The target was a STAS/SEC14 domain-containing protein from Oceanospirillum, possibly just one domain of it.

Target sequence: MIEYLDIGVEKAVAYRISGKISQGEMHDVLKTIAGRIDQFGEVYLYQEVESLGGVEFEAMLEKIKFLIRQGISDIHKVVVITDKQWLHRVVELEDKLLPHTKLCSFIMEEKDQAVSFLADDG

Starting nanobody, numbered sequentially like the target: DVQLVESGGGVVQPGGSLRLSCVASGYTSSVDSYGWYRQAPGKEREKVAHIRKDGVTNYADSAKGRFTISRDESKNTVYLQMNSLRPEDTAAYYCRALRVEDVTFYWGQGTLVTVSS

Modelled complex:
């Protein structure tokens, strides 16, 4: 399930993932990202990962990585908020592989720091 | 589909001007916005300027006040007017088209701009 969030950062697409992601939900997130790129010429991503179900998260991650490569510099910052240790390691590795996108991860208690990271050089 | 062909690059002295052109062809009525991007040697590709179908523009800080993006809809052409050029503007310049509905990006092959004395 995807729930959209308002974090007070206009360029951001912010959402919470809990359980399974439908194909329709995935398309809607990607279209929302493209809409921000259309509106502002760039976009930030804020993702709270509470829980995961099924295999659709990996498919969504690959589609976001594809968009980053297609829209080089358009997806400028990406934050992931999660208590899942393996996901922190994934973000750390991907940050090294995507040199023009700033990727950072935070624990659930650090949401305010995640928002500040996105707003910092606005 | 959409095809983009850039032109107008070349060698220019610091303080000079160039006008880049991007001719769009194919199913261009479906394009929502165009952008100019650049990639300097050894650096990452970065946004320079962006223009929506409705004419609203956006610029990177490095381009503000010096570069102007515009569109001639009758010619399916997007322009980048570059003034007060600096050596730091030396890069390959790329045109990009975006269709939001199906999240599709189109890129041109690029045109080289060299600013040197």
């Amino acid at each position: 399930m995807i729930e959209y969030l308002d974090i007070g950062v206009e360029k951001a697409v912010a959402y919470r993932i809990s359980g399974k992601i439908s194909q329709g939900e995935m398309h809607d997130v990607l279209k929302t990202i493209a809409g921000r790129i259309d509106q502002f010429g760039e976009v930030y991503l804020y993702q709270e990962v509470e829980s995961l179900g099924g295999v659709e998260f990996e498919a969504m991650l690959e589609k976001i990585k594809f968009l980053i490569r297609q829209g080089i510099s358009d997806i400028h910052k990406v934050v992931v908020i999660t208590d899942k240790q393996w996901l922190h390691r994934v973000v750390e590795l991907e940050d090294k592989l995507l040199p023009h996108t700033k990727l950072c991860s935070f624990i659930m208690e650090e949401k305010d720091q995640a928002v500040s990271f996105l707003a910092d050089d606005g | 589909d959409v095809q983009l062909v850039e032109s107008g690059g070349g060698v220019v002295q610091p303080g000079g001007s160039l006008r880049l052109s991007c001719v769009a062809s194919g199913y261009t009525s479906s394009v929502d916005s165009y952008g100019w991007y650049r990639q300097a040697p050894g650096k990452e590709r970065e946004k320079v300027a962006h223009i929506r179908k409705d004419g609203v523009t956006n610029y990177a800080d490095s381009a503000k006040g010096r570069f102007t993006i515009s569109r001639d809809e009758s010619k399916n052409t997007v322009y980048l007017q570059m003034n007060s050029l600096r050596p730091e503007d030396t890069a390959a310049y790329y045109c990009r088209a975006l269709r939001v509905e199906d999240v599709t990006f189109y890129w041109g092959q690029g045109t080289l701009v060299t600013v040197s004395s």

Every structure and binding effect described here was computed, and none was measured.

The first step swapped the binder's serine 33 to lysine, histidine 50 to tyrosine, arginine 96 to valine and valine 100 to tyrosine. I'd call that set a heavy loser for predicted binding, and the starting nanobody remained the working design. Ser33, His50 and Val100 had all met the target's Asp38, while Arg96 had formed a salt bridge with its Asp74. The variant could not be placed reliably, leaving the blame unassigned.

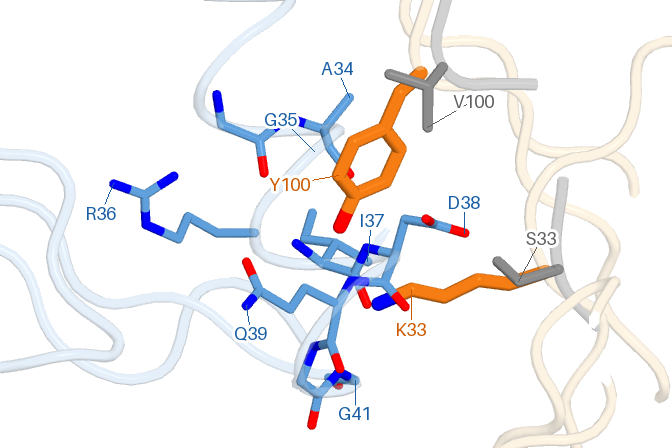
Valine 100 to tyrosine and serine 33 to lysine, overlaid on the earlier pose near target Ala34 and Asp38, with old side chains gray, new ones orange and target residues blue. Only one of the repeated predictions is pictured each time, with dashes for its possible hydrogen bonds; only those that persist from model to model count as bonds in the text.

Next came aspartate 32 to asparagine, serine 33 to asparagine, asparagine 58 to isoleucine and phenylalanine 105 to tyrosine. This variant's predicted binding was stronger, and it became the working design. In CDR3, Tyr105 kept the old ring's contacts with target Leu67 and Gln70, reached Gly71 and hydrogen-bonded to Asp74. In CDR1, Asn32 rested against target Asp38, plausibly easier without a negative charge, although position 33 lost its hydrogen bond there. Ile58 made no lasting contact. No single swap could claim the gain.

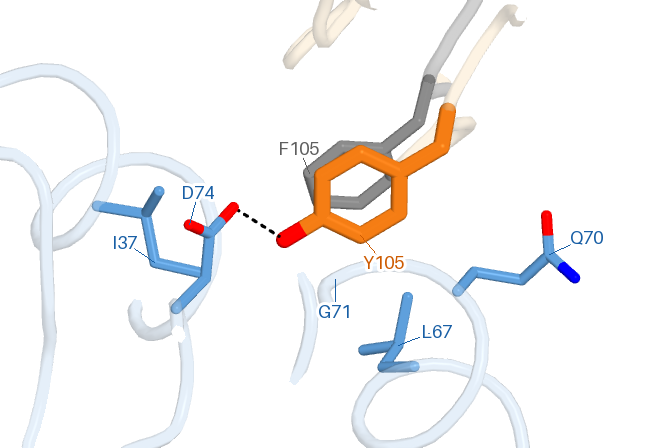
Phenylalanine 105 to tyrosine, with target Leu67, Gln70, Gly71 and Asp74.

With arginine 52 to asparagine and glutamate 101 to glutamine, the binder was predicted to grip about as tightly, so the working design stood. In CDR2, Arg52 had hydrogen-bonded to the backbone of target Gln39, and the shorter Asn52 bonded to that of Asp38 instead, perhaps a fair trade. Position 101 only grazed target His27 and Lys31 either way.

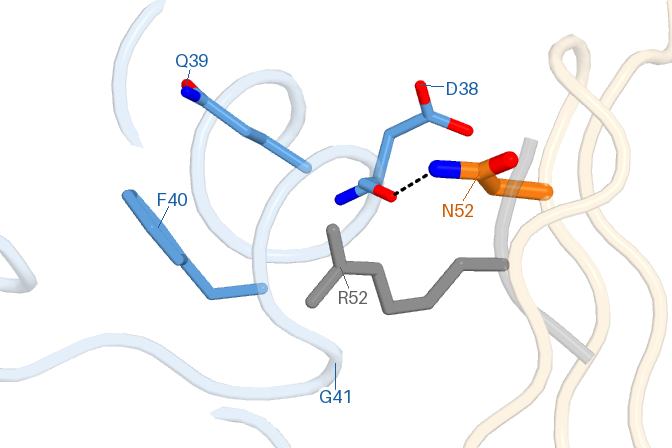
Arginine 52 to asparagine, with target Asp38, Gln39 and Phe40.

Leucine 98 to isoleucine with tyrosine 105 to methionine I'd call a big loser for modelled binding, and both were dropped. Leu98, in CDR3, had nestled against Ala34 and Ile37 on a target helix, which isoleucine, branching closer to the backbone, merely brushed. Met105 retained much of the ring's packing but had no hydroxyl for target Asp74. Either loss could have mattered.

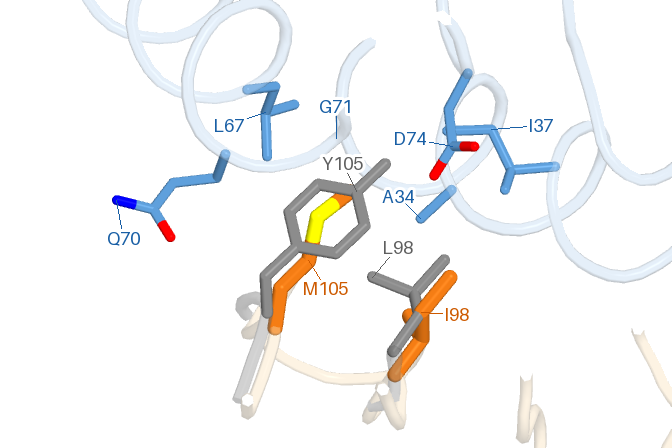
Tyrosine 105 to methionine and leucine 98 to isoleucine, with target Ala34, Ile37, Leu67 and Asp74.

For threonine 104 to serine, computed binding was on par with the working design, which stayed. Neither side chain at this CDR3 position held a contact with the target, so the missing methyl group apparently mattered little.

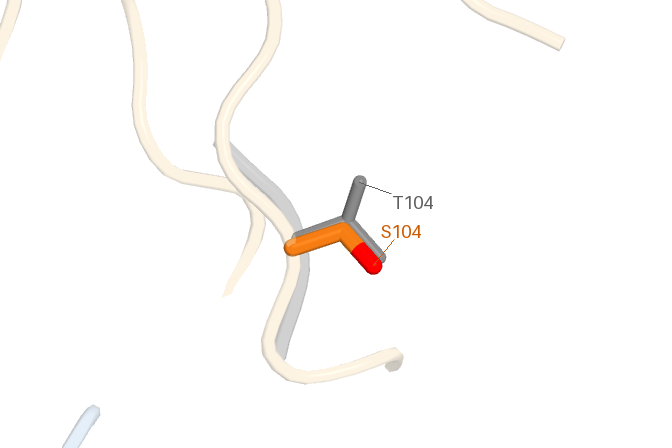
Threonine 104 to serine, with no target residue near enough to draw.

The isoleucine 58 to valine form was expected to hold on just as tightly, and it was not adopted. Neither residue touched the target consistently, so trimming this CDR2 side chain seemed to cost nothing.

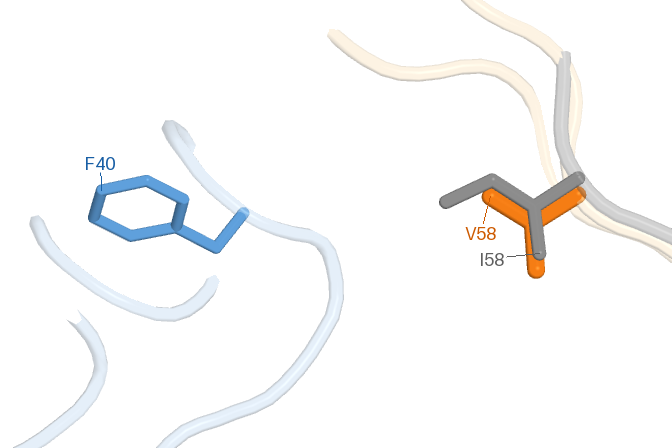
Isoleucine 58 to valine, with target Phe40.

Then came arginine 99 to glutamate with tyrosine 105 to phenylalanine. I'd call the pair a loser for predicted binding, and it was set aside. Phe105 still lay against target Leu67, Gln70 and Gly71, but no longer engaged Asp74. That pointed to the hydroxyl, although the charge reversal at 99, even without direct contact, might also have hurt near this acidic patch.

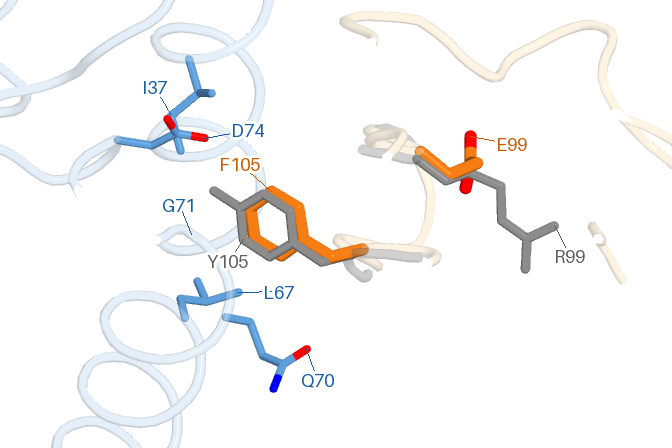
Tyrosine 105 to phenylalanine and arginine 99 to glutamate, with target Leu67, Gln70 and Asp74.

The variant carrying asparagine 32 to isoleucine and arginine 52 to tyrosine had far weaker predicted binding and was discarded. Asn32 had leaned on target Asp38, and Arg52 had bonded to the Gln39 backbone while lying along Phe40 and Gly41. Greasier replacements may have suited that polar stretch poorly, but no dependable pose emerged to show it.

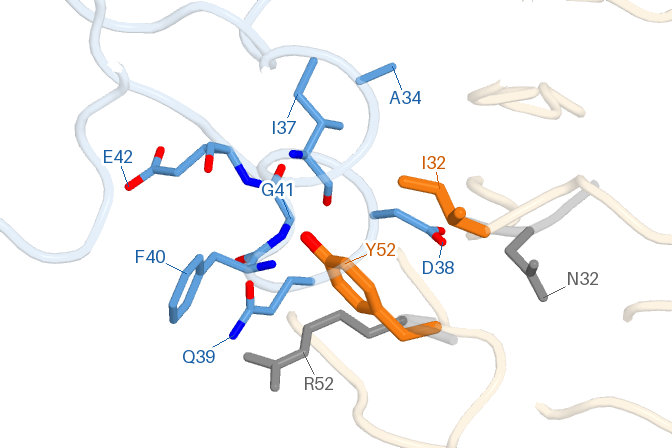
Arginine 52 to tyrosine and asparagine 32 to isoleucine, overlaid on the earlier pose near target Asp38, Gln39 and Phe40.

The histidine 50 to threonine form gripped more tightly in the prediction and became the working design. His50, in CDR2, had only skimmed target Gly41, and Thr50 made no lasting contact, so the benefit looked indirect. The binder's Asn33, Tyr37 and Glu44 gained hydrogen bonds to target Asp38, Asp74 and His100, respectively, while its Arg52 left Gln39 and Phe40 for a salt bridge with Asp38. Perhaps the smaller residue let the surfaces settle differently.

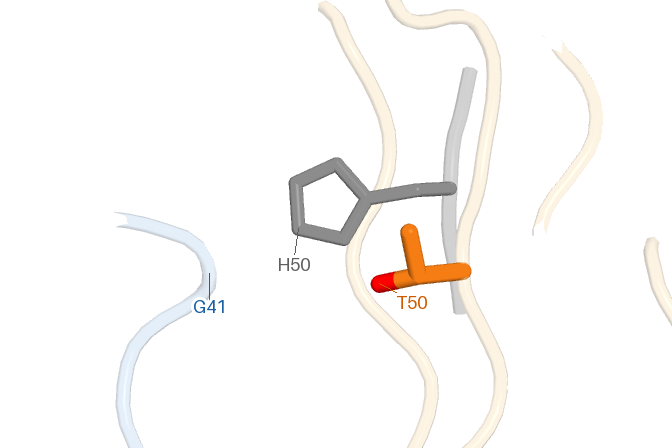
Histidine 50 to threonine, with target Gly41.

I'd call arginine 52 to phenylalanine a major loser for computed binding, and arginine stayed. The ring touched target Asp38 and Gly41 but could not replace the salt bridge, and hydrogen bonds from the binder's framework to target Asp74 and His100 vanished too. Since asparagine had been tolerated earlier and the tyrosine variant had fared badly, this position seemed to prefer a polar, nonaromatic side chain.

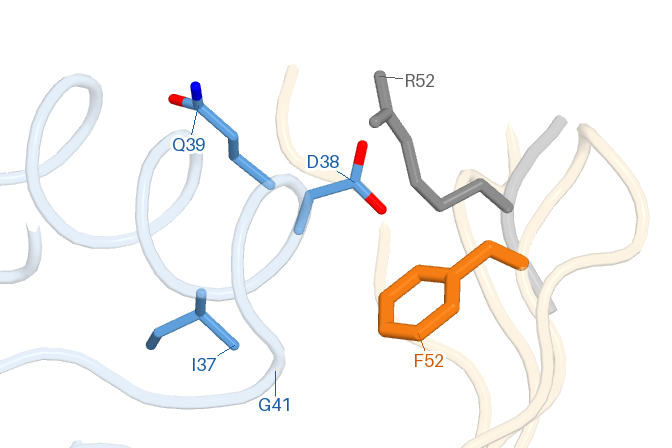
Arginine 52 to phenylalanine, with target Asp38 and Gly41.

For leucine 98 to tyrosine with tyrosine 105 to aspartate, modelled binding was far weaker, and neither swap survived. The variant found no trustworthy placement, so the reasons were guesses. Tyrosine might have crowded target Ile37, where leucine had fitted, while aspartate removed the ring and would have brought a negative charge toward target Asp74.

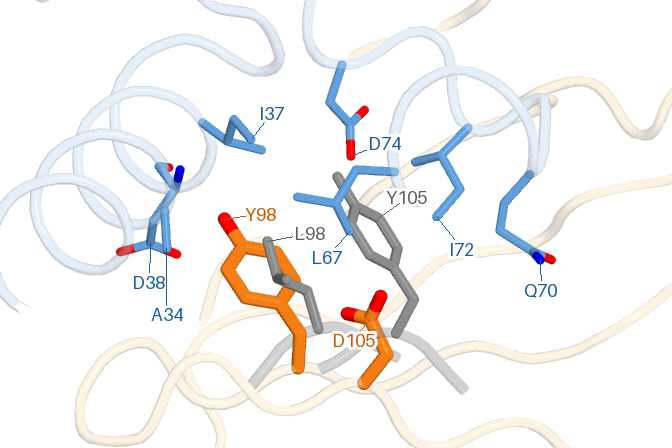
Tyrosine 105 to aspartate and leucine 98 to tyrosine, overlaid on the earlier pose near target Ile37, Leu67 and Asp74.

With valine 31 to isoleucine and threonine 50 to histidine, the predicted grip was about the same, and the working design was kept. Position 31 stayed clear of the target. The restored His50 bonded to the backbone of target Asp38, while the binder's Glu44 lost its hydrogen bond to target His100. Those changes may have cancelled, and the result cautioned against treating threonine as essential.

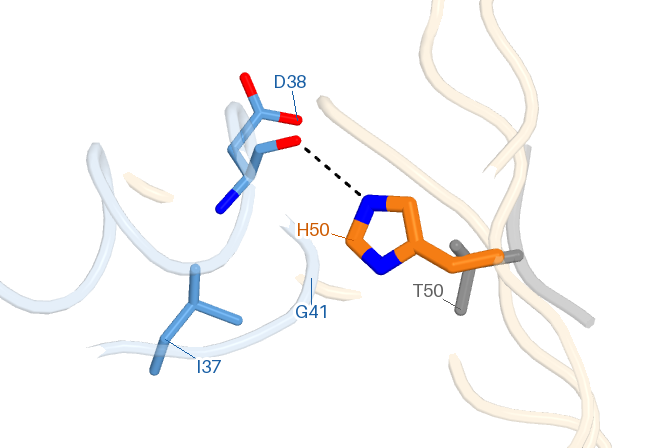
Threonine 50 to histidine, with target Ile37, Asp38 and Gly41.

Leucine 98 to alanine I'd call a severe loser for predicted binding, so leucine remained. Alanine no longer reached target Ile37, and the binder's Arg52 salt bridge and its Tyr37 and Glu44 hydrogen bonds disappeared as well. This lone swap suggested that leucine helped seat the wider interface, consistent with the poor showing of the isoleucine and tyrosine variants.

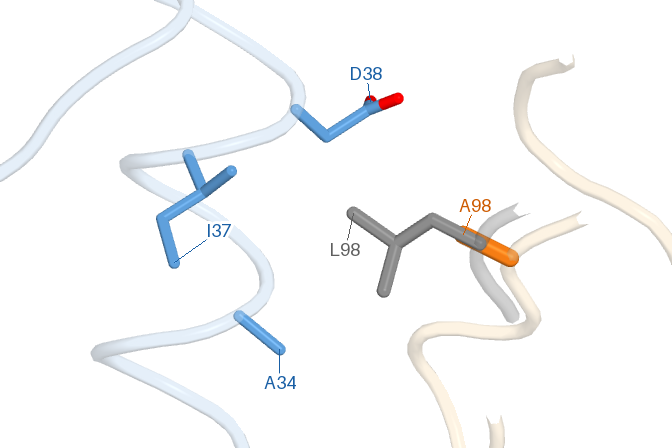
Leucine 98 to alanine, with target Ala34, Ile37 and Asp38.

The variant with isoleucine 58 to methionine and valine 103 to proline had stronger computed binding and took over as the working design. Ile58 had by then come to rest on target Phe40, and the longer methionine reached Gly41 too. Pro103 kept valine's contacts with target Leu30, Ala34 and Leu67, while the binder's Glu101 took over the contact with Lys31. Proline may have stiffened CDR3 helpfully, but the two swaps were never separated.

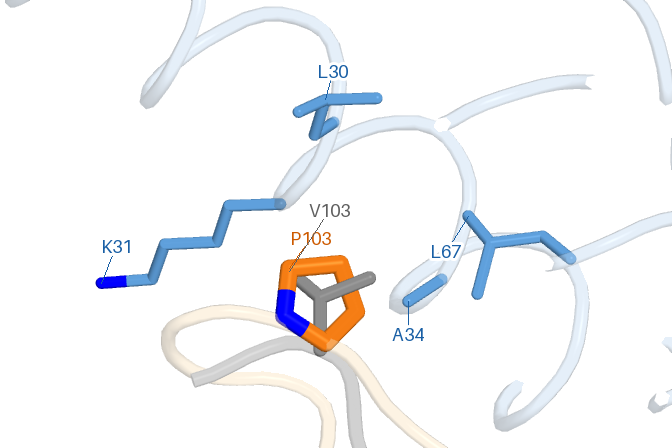
Valine 103 to proline, with target Leu30, Lys31, Ala34 and Leu67.

After aspartate 102 to glutamine and tyrosine 105 to methionine, the binder was predicted to grip far less tightly, and both swaps were rejected. Gln102 bonded to target His27 through its backbone instead of its side chain. Met105 lost target Leu67 and Asp74, again implicating the tyrosine without isolating it.

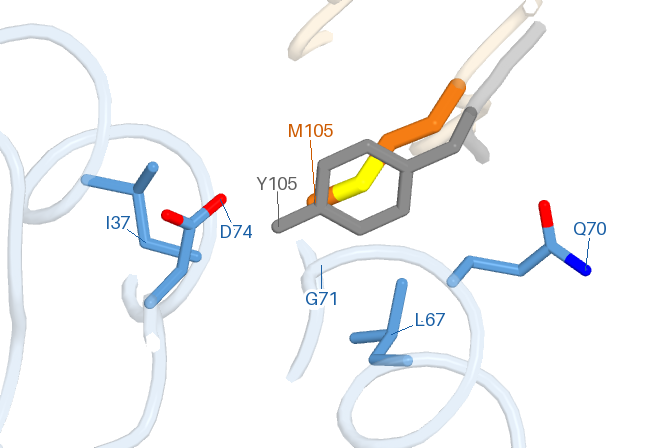
Tyrosine 105 to methionine, with target Leu67, Gln70 and Asp74.

I'd call asparagine 32 to tyrosine with valine 100 to asparagine a loser by a wide predicted margin, and the working design held. Asn32 had been only lightly touching target Asp38, while Val100 had covered target Ala34 and Gly35. That flat helical surface plausibly favored a small hydrophobic partner over an amide, though the variant's pose was too uncertain to tell.

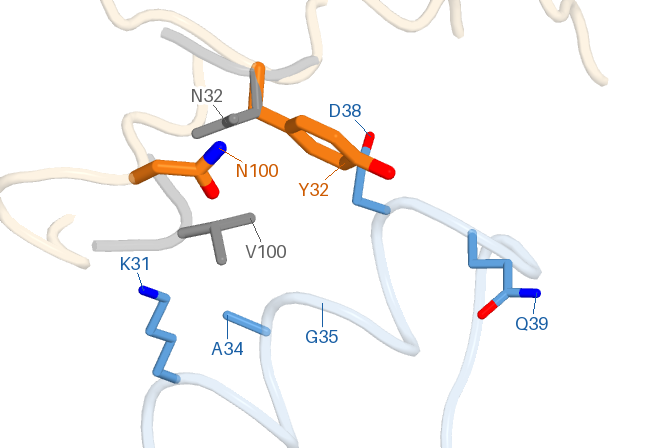
Valine 100 to asparagine and asparagine 32 to tyrosine, overlaid on the earlier pose near target Ala34, Gly35 and Asp38.

Another step combined asparagine 32 to histidine, arginine 96 to lysine, valine 100 to glutamate and proline 103 to methionine. Its expected binding was far weaker, and nothing was carried forward. Lysine kept the charge that had paired with target Asp74 but changed its reach, glutamate risked repelling target Asp38, and methionine added bulk where proline had met target Leu30. Without a credible pose, these remained possibilities.

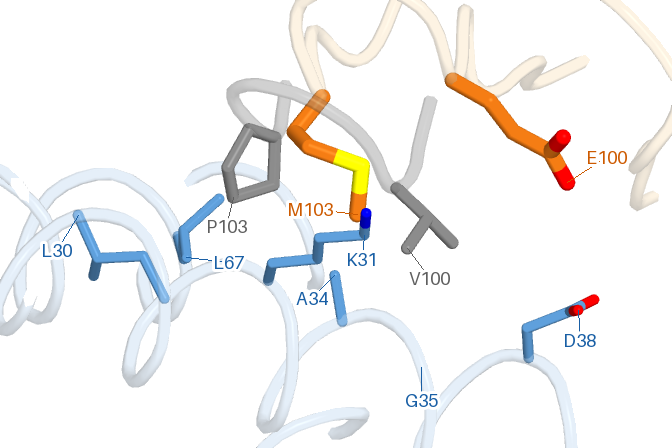
Proline 103 to methionine and valine 100 to glutamate, overlaid on the earlier pose near target Leu30, Ala34 and Asp38.

The form with asparagine 33 to arginine, aspartate 102 to leucine, proline 103 to valine and tyrosine 105 to leucine gripped less tightly in the model and was not kept. Arg33 gained a salt bridge with target Asp38, and Val103 added contacts with Lys31 and Lys63. However, Leu102 gave up the hydrogen bond to target His27, and Leu105 touched only Gln70. Those losses apparently outweighed the gains.

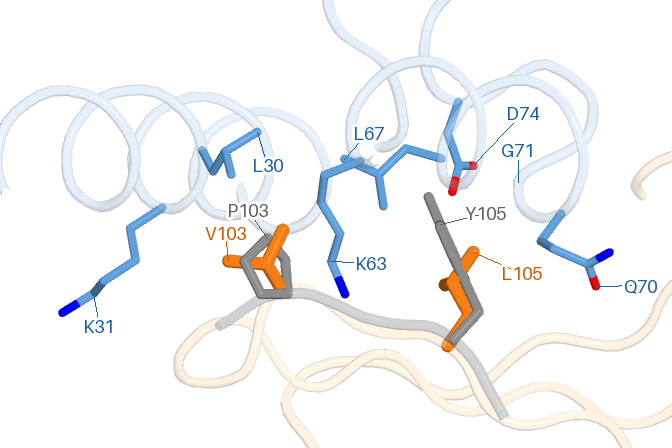
Proline 103 to valine and tyrosine 105 to leucine, with target Leu30, Lys63, Leu67 and Gln70.

The best design overall was therefore the one that gained Met58 and Pro103, on top of Asn32, Asn33, Thr50 and Tyr105. Its interface was confidently modelled, and its predicted binding was far stronger than the starting nanobody's.

Final sequence: DVQLVESGGGVVQPGGSLRLSCVASGYTSSVNNYGWYRQAPGKEREKVATIRKDGVTMYADSAKGRFTISRDESKNTVYLQMNSLRPEDTAAYYCRALRVEDPTYYWGQGTLVTVSS

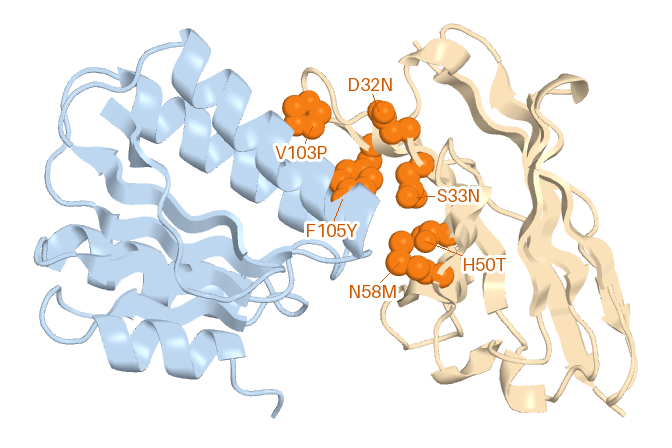
The whole final complex, with the target pale blue, the binder pale orange and side chains that differ from the start as orange spheres.

So what did this target want? The predictions favored hydrophobic CDR3 side chains fitted to its helices: leucine at 98 against target Ile37, valine at 100 over Ala34 and Gly35, and a compact residue such as proline at 103 against Leu30 and Leu67. At 105 they favored tyrosine, offering a ring to target Leu67 and Gln70 and a hydroxyl to Asp74. Every variant that replaced it fared worse, though always with other swaps present.

They also favored polar partners for the target's aspartates, with the binder's Asn33 and Arg52 at Asp38, and its Tyr37, Lys47 and Arg96 at Asp74. Around the edges, the binder's Glu101 and Asp102 met target His27, its Met58 covered Phe40, and its framework Glu44 and Trp107 bonded to His100 and Gln70, respectively. Positions 31 and 104 tolerated conservative changes. The clearest things to avoid were shrinking Leu98 and putting an aromatic ring at 52, followed, on less direct evidence, by replacing Tyr105 or making position 100 polar or bulky.